A phenylalanine set in a helix, among mostly charged neighbours, is the most distinctive residue of this site. The target is a DUF1476 domain-containing protein from Phycisphaerae, and the design facing it is a 73-residue minibinder. All structures and binding outcomes here come from computation, not from experiment.

Target sequence: MSESGFERREEGFEAKFHAEGDQKFRLEMRRDKLFAQWVSGQLELSGEDAEAYAKTVIRADLQEPGDQDVIAKVQADLAAKGIEISAAELQEELDLCAEDAAAENG

Starting binder sequence: SEEEEEETEEEIRELIELLAEVFEVFVRAIRAGEMTKEEAISRIKIVLRLFNKDPRLNRRLEKFLERKINEVT

Predicted structure:
């Protein structure tokens, strides 16, 4: 009986913390999706195929810490299609995607 | 139409597989004291909403995932 009262009150408080505390995570996920969209264009993917690709990029980022694994995955995917883009160029695009994600939120 | 249905099922299946992996990572983090359950609930909703735009499905999946995360505590 008393548990539901506590849960409702704390849900309101926690929603405020979630908005502030997860900003970094939200921006990183948006960055990764924007990056995957750009890569999909290079791979000539569209529609559902581009969405499926974006999920693989998110999966890779969540499995291992740091941006190095996302860069390596994307570079390998492009190389499999005969497209050579250096890690430095991919990092530059990822950084631009981070800027774009931040600009969407102001 | 049959190919369209298979593609939709595949897309949903891929989303469910991603969410299951995220759930496992986050539950481990909660049990290790590295993430609160409130953070896990917020973050898994962020991942879901990134890929799914159907608000009815989002509402159902969010409630289910929130309940499952609470059950591990």
């Amino acid at each position: 009986m008393s548990e539901s009262g506590f849960e409702r009150r704390e849900e309101g408080f926690e929603a405020k913390f979630h908005a502030e505390g997860d900003q970094k995570f939200r921006l990183e996920m948006r960055r990764d999706k924007l990056f995957a969209q750009w890569v999909s264009g290079q791979l000539e993917l569209s529609g559902e195929d581009a969405e499926a690709y974006a999920k693989t990029v998110i999966r890779a980022d969540l499995q291992e810490p740091g941006d190095q694994d996302v860069i390596a995955k994307v570079q390998a995917d492009l190389a499999a299609k005969g497209i050579e883009i250096s890690a430095a160029e991919l990092q530059e695009e990822l950084d631009l995607c981070a800027e774009d994600a931040a600009a969407e939120n102001g | 139409s049959e190919e369209e249905e298979e593609e939709t099922e595949e897309e949903i299946r891929e989303l469910i597989e991603l969410l299951a992996e995220v759930f496992e990572v986050f539950v481990r983090a909660i049990r290790a004291g590295e993430m609160t359950k409130e953070e896990a609930i917020s973050r898994i909703k962020i991942v879901l909403r990134l890929f799914n735009k159907d608000p009815r499905l989002n509402r159902r999946l969010e409630k289910f995932l929130e309940r499952k995360i609470n059950e591990v505590t």

That phenylalanine is the target's Phe25. The binder's first helix runs along target Lys55, Ile58, Arg59 and Leu62, while its second covers target Asp22, Phe25, Met29 and Lys33. Each mutant is made from the best design so far and compared with it. Substitutions always refer to the binder.

## Mutant 1: position 47

With p.Val47Leu, predicted affinity is lower. Binder Val47 rests against target Phe25, and leucine is longer and branches farther from the backbone. It may fit poorly here, but the mutant has no reliable modelled pose in which to check. The starting design stays.

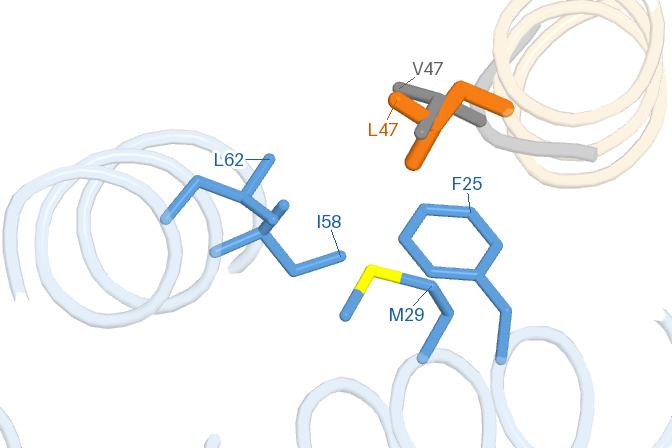
Binder p.Val47Leu near target Phe25, Met29, Ile58 and Leu62, with the old side chain gray, the new one orange and target residues blue. These views use one predicted model apiece and draw its polar contacts as dashes; the text goes by what most predictions agree on, which may be fewer bonds.

## Mutant 2: positions 7, 18, 38 and 47

Combining p.Glu7Asp, p.Leu18Ala, p.Glu38Arg and p.Val47Ala gives much lower predicted affinity, and the binder cannot be placed with confidence. The alanines remove carbon that lay against the target: Lys55, Ile58 and Arg59 for binder Leu18, and Phe25 for binder Val47. The two glutamates only grazed the target. Lost packing is a plausible cause, though no single substitution can be blamed.

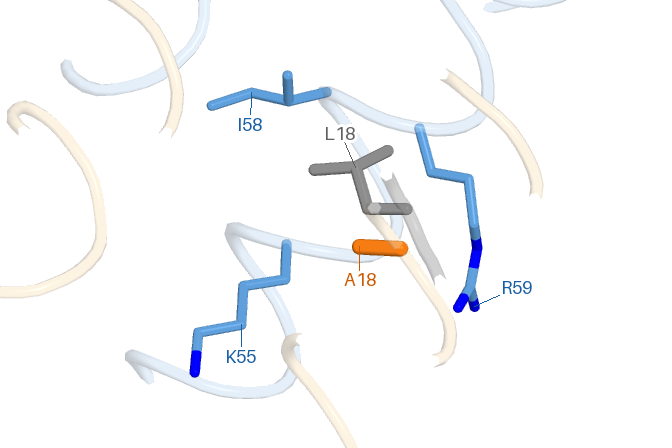
Binder p.Leu18Ala with target Lys55, Ile58 and Arg59.

## Mutant 3: position 29

Predicted affinity is higher with p.Ala29Arg. Alanine in this first-helix position makes no lasting contact, whereas arginine reaches far enough to hydrogen-bond to the backbone of target Leu62. That bond probably outweighs the contact that binder Leu18 loses with target Ile58. Binder Glu7 also settles against target Glu48. Arg29 is carried forward.

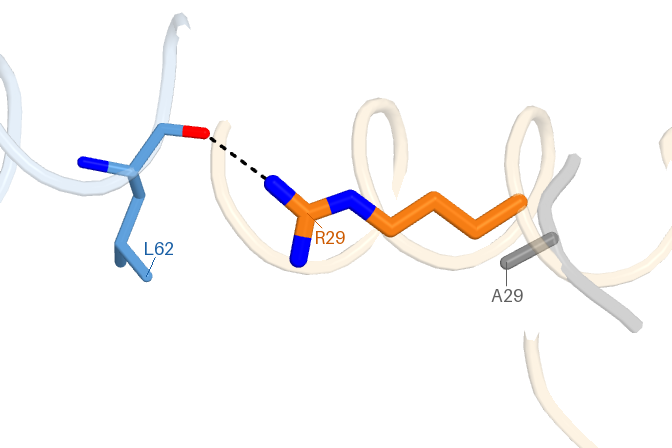
Binder p.Ala29Arg with target Leu62.

## Mutant 4: position 18

The substitution p.Leu18Phe makes predicted affinity higher. Binder Leu18 lay against target Lys55 and Arg59; phenylalanine meets Lys55 and Ile58. A broad ring plausibly suits the surface formed by an isoleucine and the carbon stem of a lysine. Other contacts shift too, including a new hydrogen bond from binder Arg28 to target Gln63. Phe18 joins Arg29 in the best design so far.

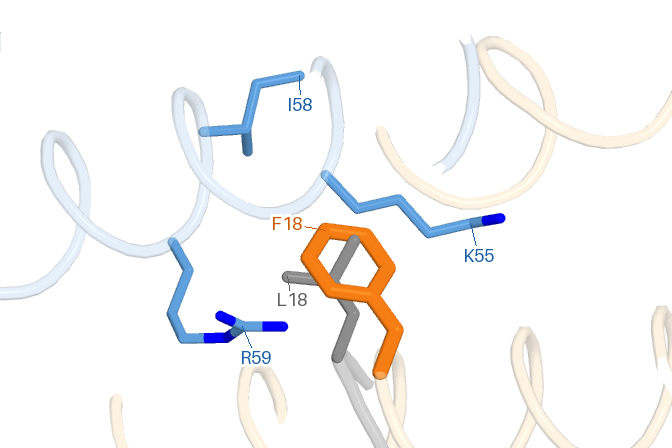
Binder p.Leu18Phe with target Lys55, Ile58 and Arg59.

## Mutant 5: position 21

After p.Glu21Ala, predicted affinity is about the same. The salt bridge from binder Glu21 to target Arg59 disappears, but alanine still touches that arginine, and binder Phe18 now does too. Either the extra packing compensates or the bridge is worth little, as is common when water competes for the charges. Glu21 stays.

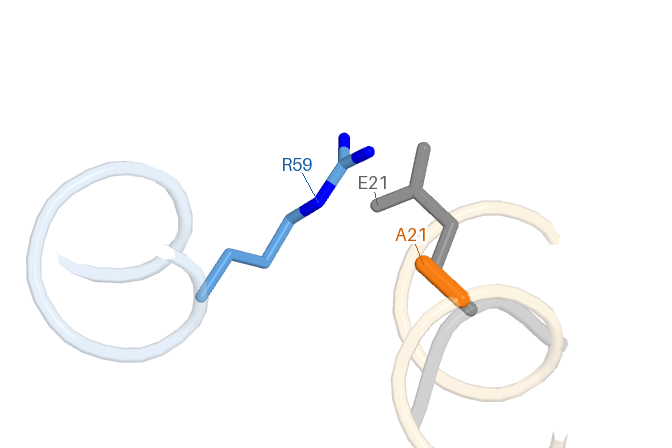
Binder p.Glu21Ala with target Arg59.

## Mutant 6: position 39

Predicted affinity hardly moves with p.Glu39Asn. Binder Glu39, in the second helix, leans on target His18, and asparagine hydrogen-bonds to it instead. The exchange appears to be even, and it is not kept.

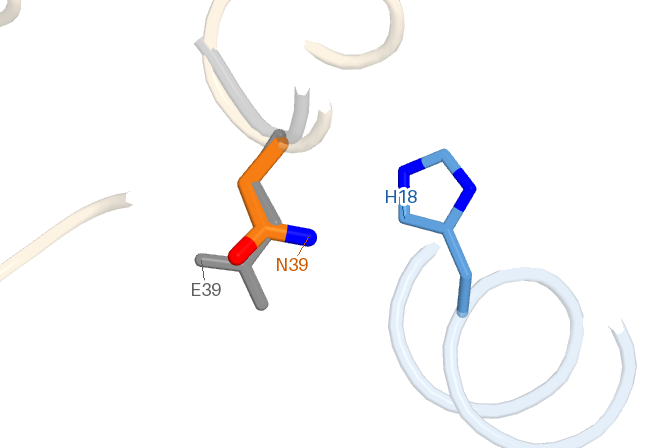
Binder p.Glu39Asn with target His18.

## Mutant 7: position 51

The p.Phe51Leu mutant shows little change in predicted affinity. Binder Phe51 sits against target Lys33, Ala54, Lys55 and Ile58, while the smaller leucine only brushes the last two. Binder Phe18 replaces Glu21 in packing against target Arg59. The contacts do not explain why losing the ring costs so little. Phe51 remains.

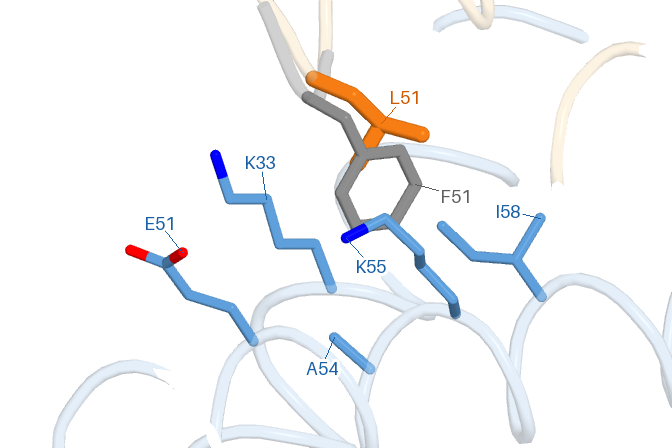
Binder p.Phe51Leu with target Lys33, Glu51, Ala54, Lys55 and Ile58.

## Mutant 8: position 26

Introducing p.Phe26Asn leaves predicted affinity lower. Binder Phe26 only skims target Phe25 and Leu62, and asparagine has no persistent contact. The hydrogen bond from binder Arg28 to target Gln63 also goes. Such light contact hardly accounts for the loss, so the ring may also support the binder's own helix packing. Phe26 is retained.

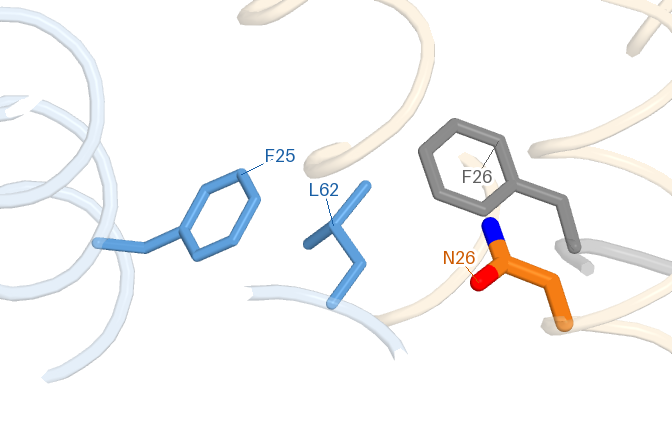
Binder p.Phe26Asn with target Phe25 and Leu62.

## Mutant 9: position 22

With p.Val22Ile, predicted affinity is essentially unchanged. Both side chains are hydrophobic and beta-branched, and both lie against target Leu62. The added carbon finds no new partner, and the binder keeps Val22.

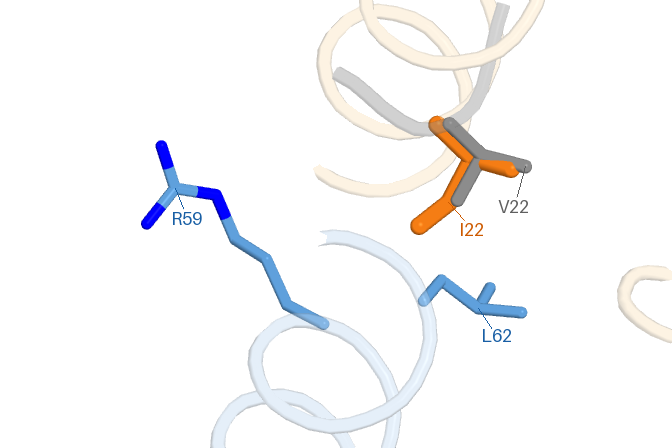
Binder p.Val22Ile with target Arg59 and Leu62.

## Mutant 10: position 18

For p.Phe18Gln, predicted affinity is far lower. Glutamine gives up the ring's contacts with target Lys55 and Ile58 and lies against target Arg59 instead. Nearby contacts rearrange, with binder Phe51 also reaching that arginine. A polar amide is probably a poor cover for the nonpolar patch, and the mutant is dropped.

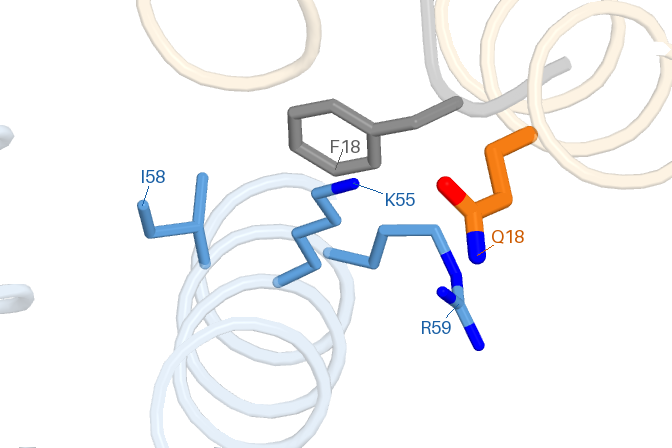
Binder p.Phe18Gln with target Lys55, Ile58 and Arg59.

## Mutant 11: position 18

Predicted affinity is also far lower with p.Phe18Met. Methionine holds on to target Lys55 but misses Ile58. Hydrophobic character alone is evidently insufficient: across leucine, glutamine and methionine, nothing matches phenylalanine, which suggests that the ring's size and rigidity matter. Phe18 stays.

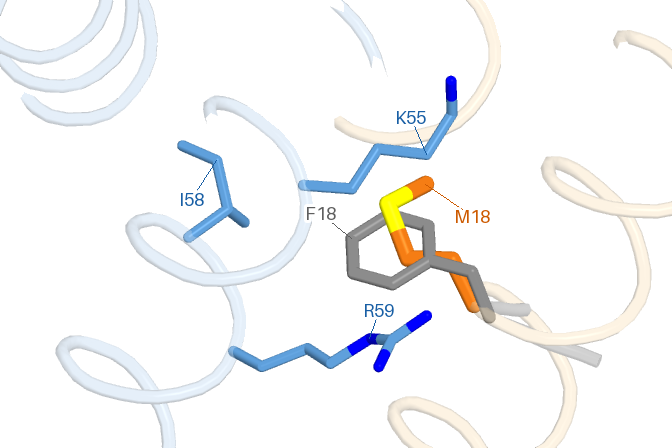
Binder p.Phe18Met with target Lys55, Ile58 and Arg59.

## Mutant 12: position 47

Made now alongside Phe18 and Arg29, p.Val47Leu leaves predicted affinity about level. Leucine keeps valine's contacts with target Phe25 and Met29 and adds Ile58, while binder Arg28 loses its bond to target Gln63. The same substitution was unfavorable in the starting design, so its effect seems to depend on the surrounding interface. It is not adopted here.

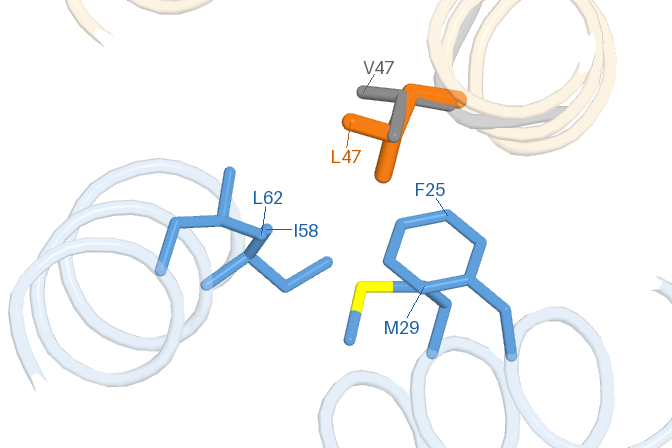
Binder p.Val47Leu with target Phe25, Met29, Ile58 and Leu62.

## Mutant 13: position 47

No clear change in predicted affinity follows p.Val47Ile. Isoleucine covers target Phe25 and Met29 and extends to Leu62, which binder Phe26 now meets as well. Again the bond from binder Arg28 to target Gln63 is lost, perhaps cancelling the extra packing. Val47 remains.

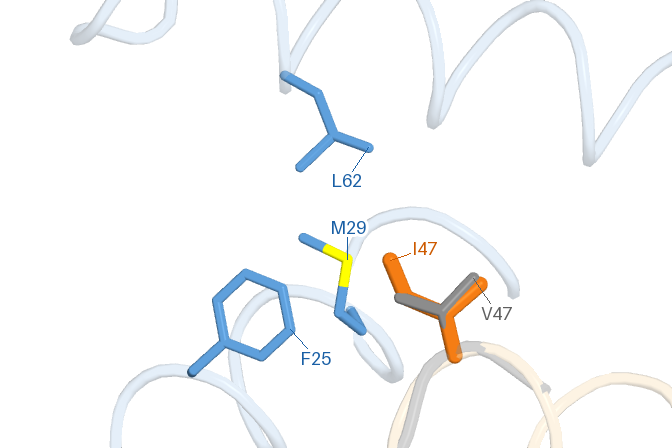
Binder p.Val47Ile with target Phe25, Met29 and Leu62.

## Mutant 14: positions 11, 25, 43 and 50

Together, p.Glu11Asp, p.Val25Leu, p.Arg43Pro and p.Leu50Phe make predicted affinity much lower, with no dependable pose. Proline removes the salt bridge from binder Arg43 to target Asp22 and may distort the second helix. Phenylalanine may crowd target Met29 and Lys33, where binder Leu50 sat. The other two changes lie by target Glu48 and by target Leu62 and Gln63, respectively. The effects cannot be separated, and none is kept.

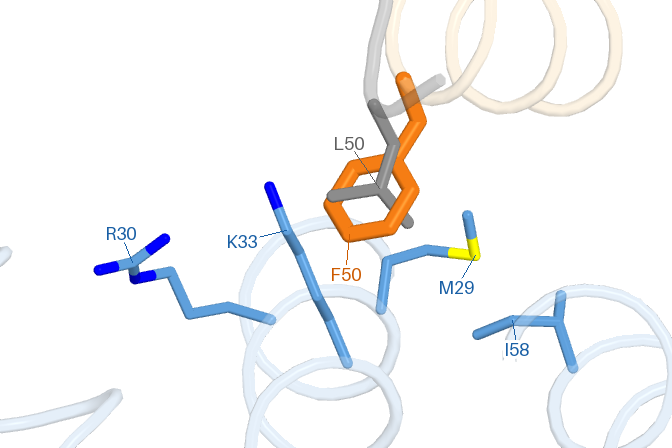
Binder p.Leu50Phe with target Met29, Arg30, Lys33 and Ile58.

## Mutant 15: position 43

On its own, p.Arg43Met yields lower predicted affinity. Methionine preserves arginine's contact with target Phe25 but cannot form its salt bridge to target Asp22. This points to the charge as a useful part of the side chain. The binder keeps Arg43.

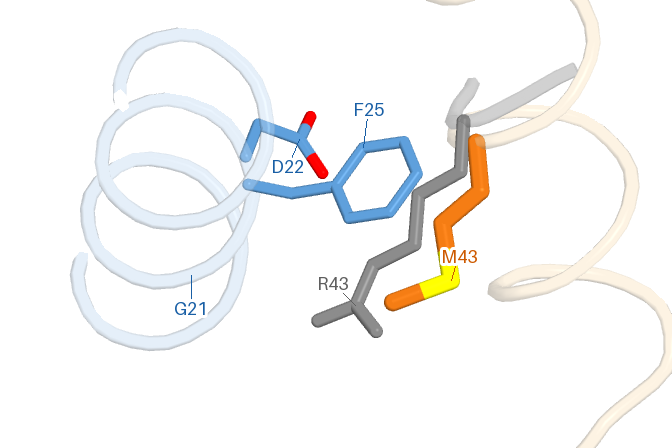
Binder p.Arg43Met with target Gly21, Asp22 and Phe25.

## Mutant 16: positions 7, 22, 50 and 51

Predicted affinity is far lower with p.Glu7Ala, p.Val22Leu, p.Leu50Pro and p.Phe51Tyr, and the binder's placement is uncertain. Proline could disrupt the helix where binder Leu50 touches target Met29 and makes a backbone hydrogen bond with target Lys33. Tyrosine adds a hydroxyl near target Ala54 and Ile58, leucine adds bulk by target Leu62, and alanine removes a like charge near target Glu48. Proline is a suspect, but is not tested alone. The set is discarded.

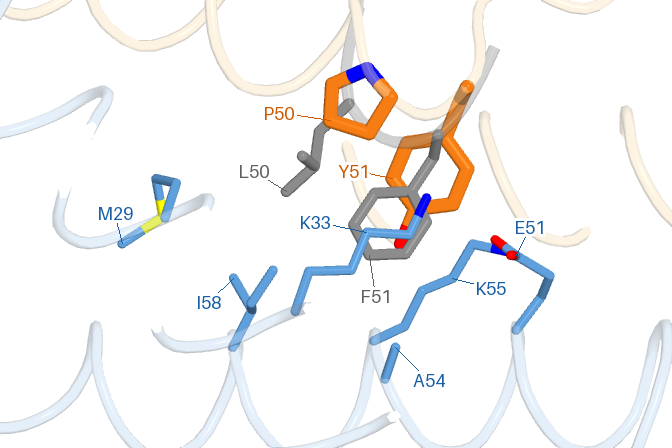
Binder p.Phe51Tyr and p.Leu50Pro, laid onto the earlier design's pose, with target Met29, Lys33, Ala54, Lys55 and Ile58.

## Mutant 17: positions 17, 34, 42 and 47

With p.Glu17Gly, p.Glu34Arg, p.Ser42Arg and p.Val47Leu, predicted affinity is higher. Binder Ser42 hydrogen-bonded to target Asp22; arginine forms a salt bridge with it and also lies against target His18. Binder Leu47 again adds target Ile58, and binder Glu14 gains contact with target Ala52. Positions 17 and 34 have no lasting target contact before or after. Since Leu47 alone changed little in this background, Arg42 is a plausible contributor, but the gain belongs to the group. All four are carried forward.

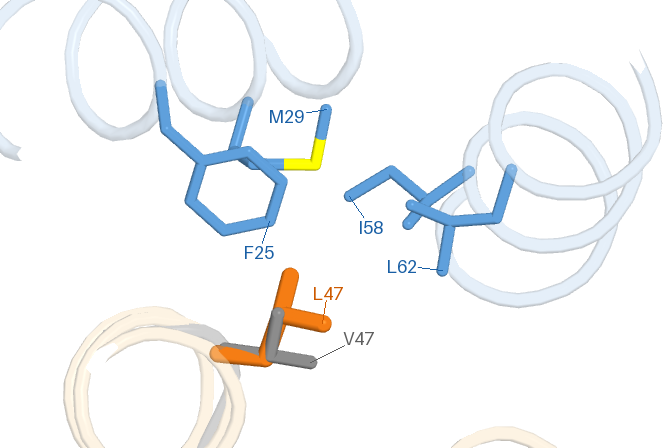
Binder p.Val47Leu with target Phe25, Met29, Ile58 and Leu62.

## What the target wants

Mutant 17 is the best design overall, with a confidently modelled interface and much higher predicted affinity than the start. It carries p.Glu17Gly, p.Leu18Phe, p.Ala29Arg, p.Glu34Arg, p.Ser42Arg and p.Val47Leu.

Final binder sequence: SEEEEEETEEEIRELIGFLAEVFEVFVRRIRAGRMTKEEAIRRIKILLRLFNKDPRLNRRLEKFLERKINEVT

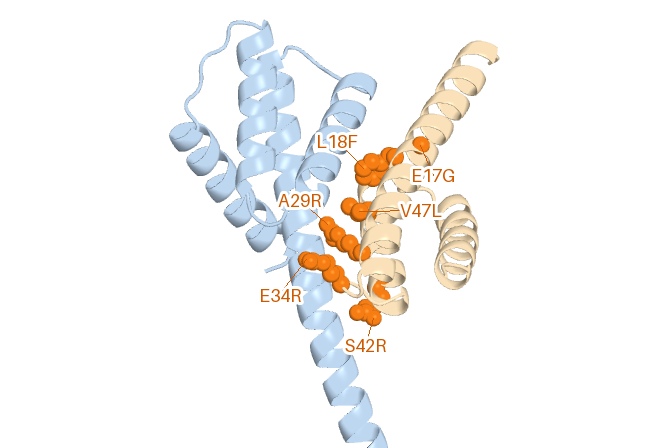
The final complex, with the target pale blue, the binder pale orange and side chains that differ from the start as orange spheres.

The predictions favor a hydrophobic center with polar contacts at its edges. On the binder's first helix, they favor phenylalanine at 18 against target Lys55 and Ile58, valine or isoleucine at 22 against target Leu62, phenylalanine at 26, and arginine at 29 reaching the backbone of target Leu62. On the second helix, branched nonpolar side chains at 46, 47 and 50 cover target Phe25 and Met29, and position 51 accepts phenylalanine or leucine. Positive charge near target Asp22 also looks favorable; in the final model, binder Arg42 makes that salt bridge while Arg43 rests on target Phe25.

Binder positions 21 and 39 tolerate the changes tried. The predictions argue against glutamine or methionine at 18, asparagine at 26 and methionine at 43. Proline in the second helix and paired alanines at 18 and 47 also look risky, although that evidence comes only from combined substitutions.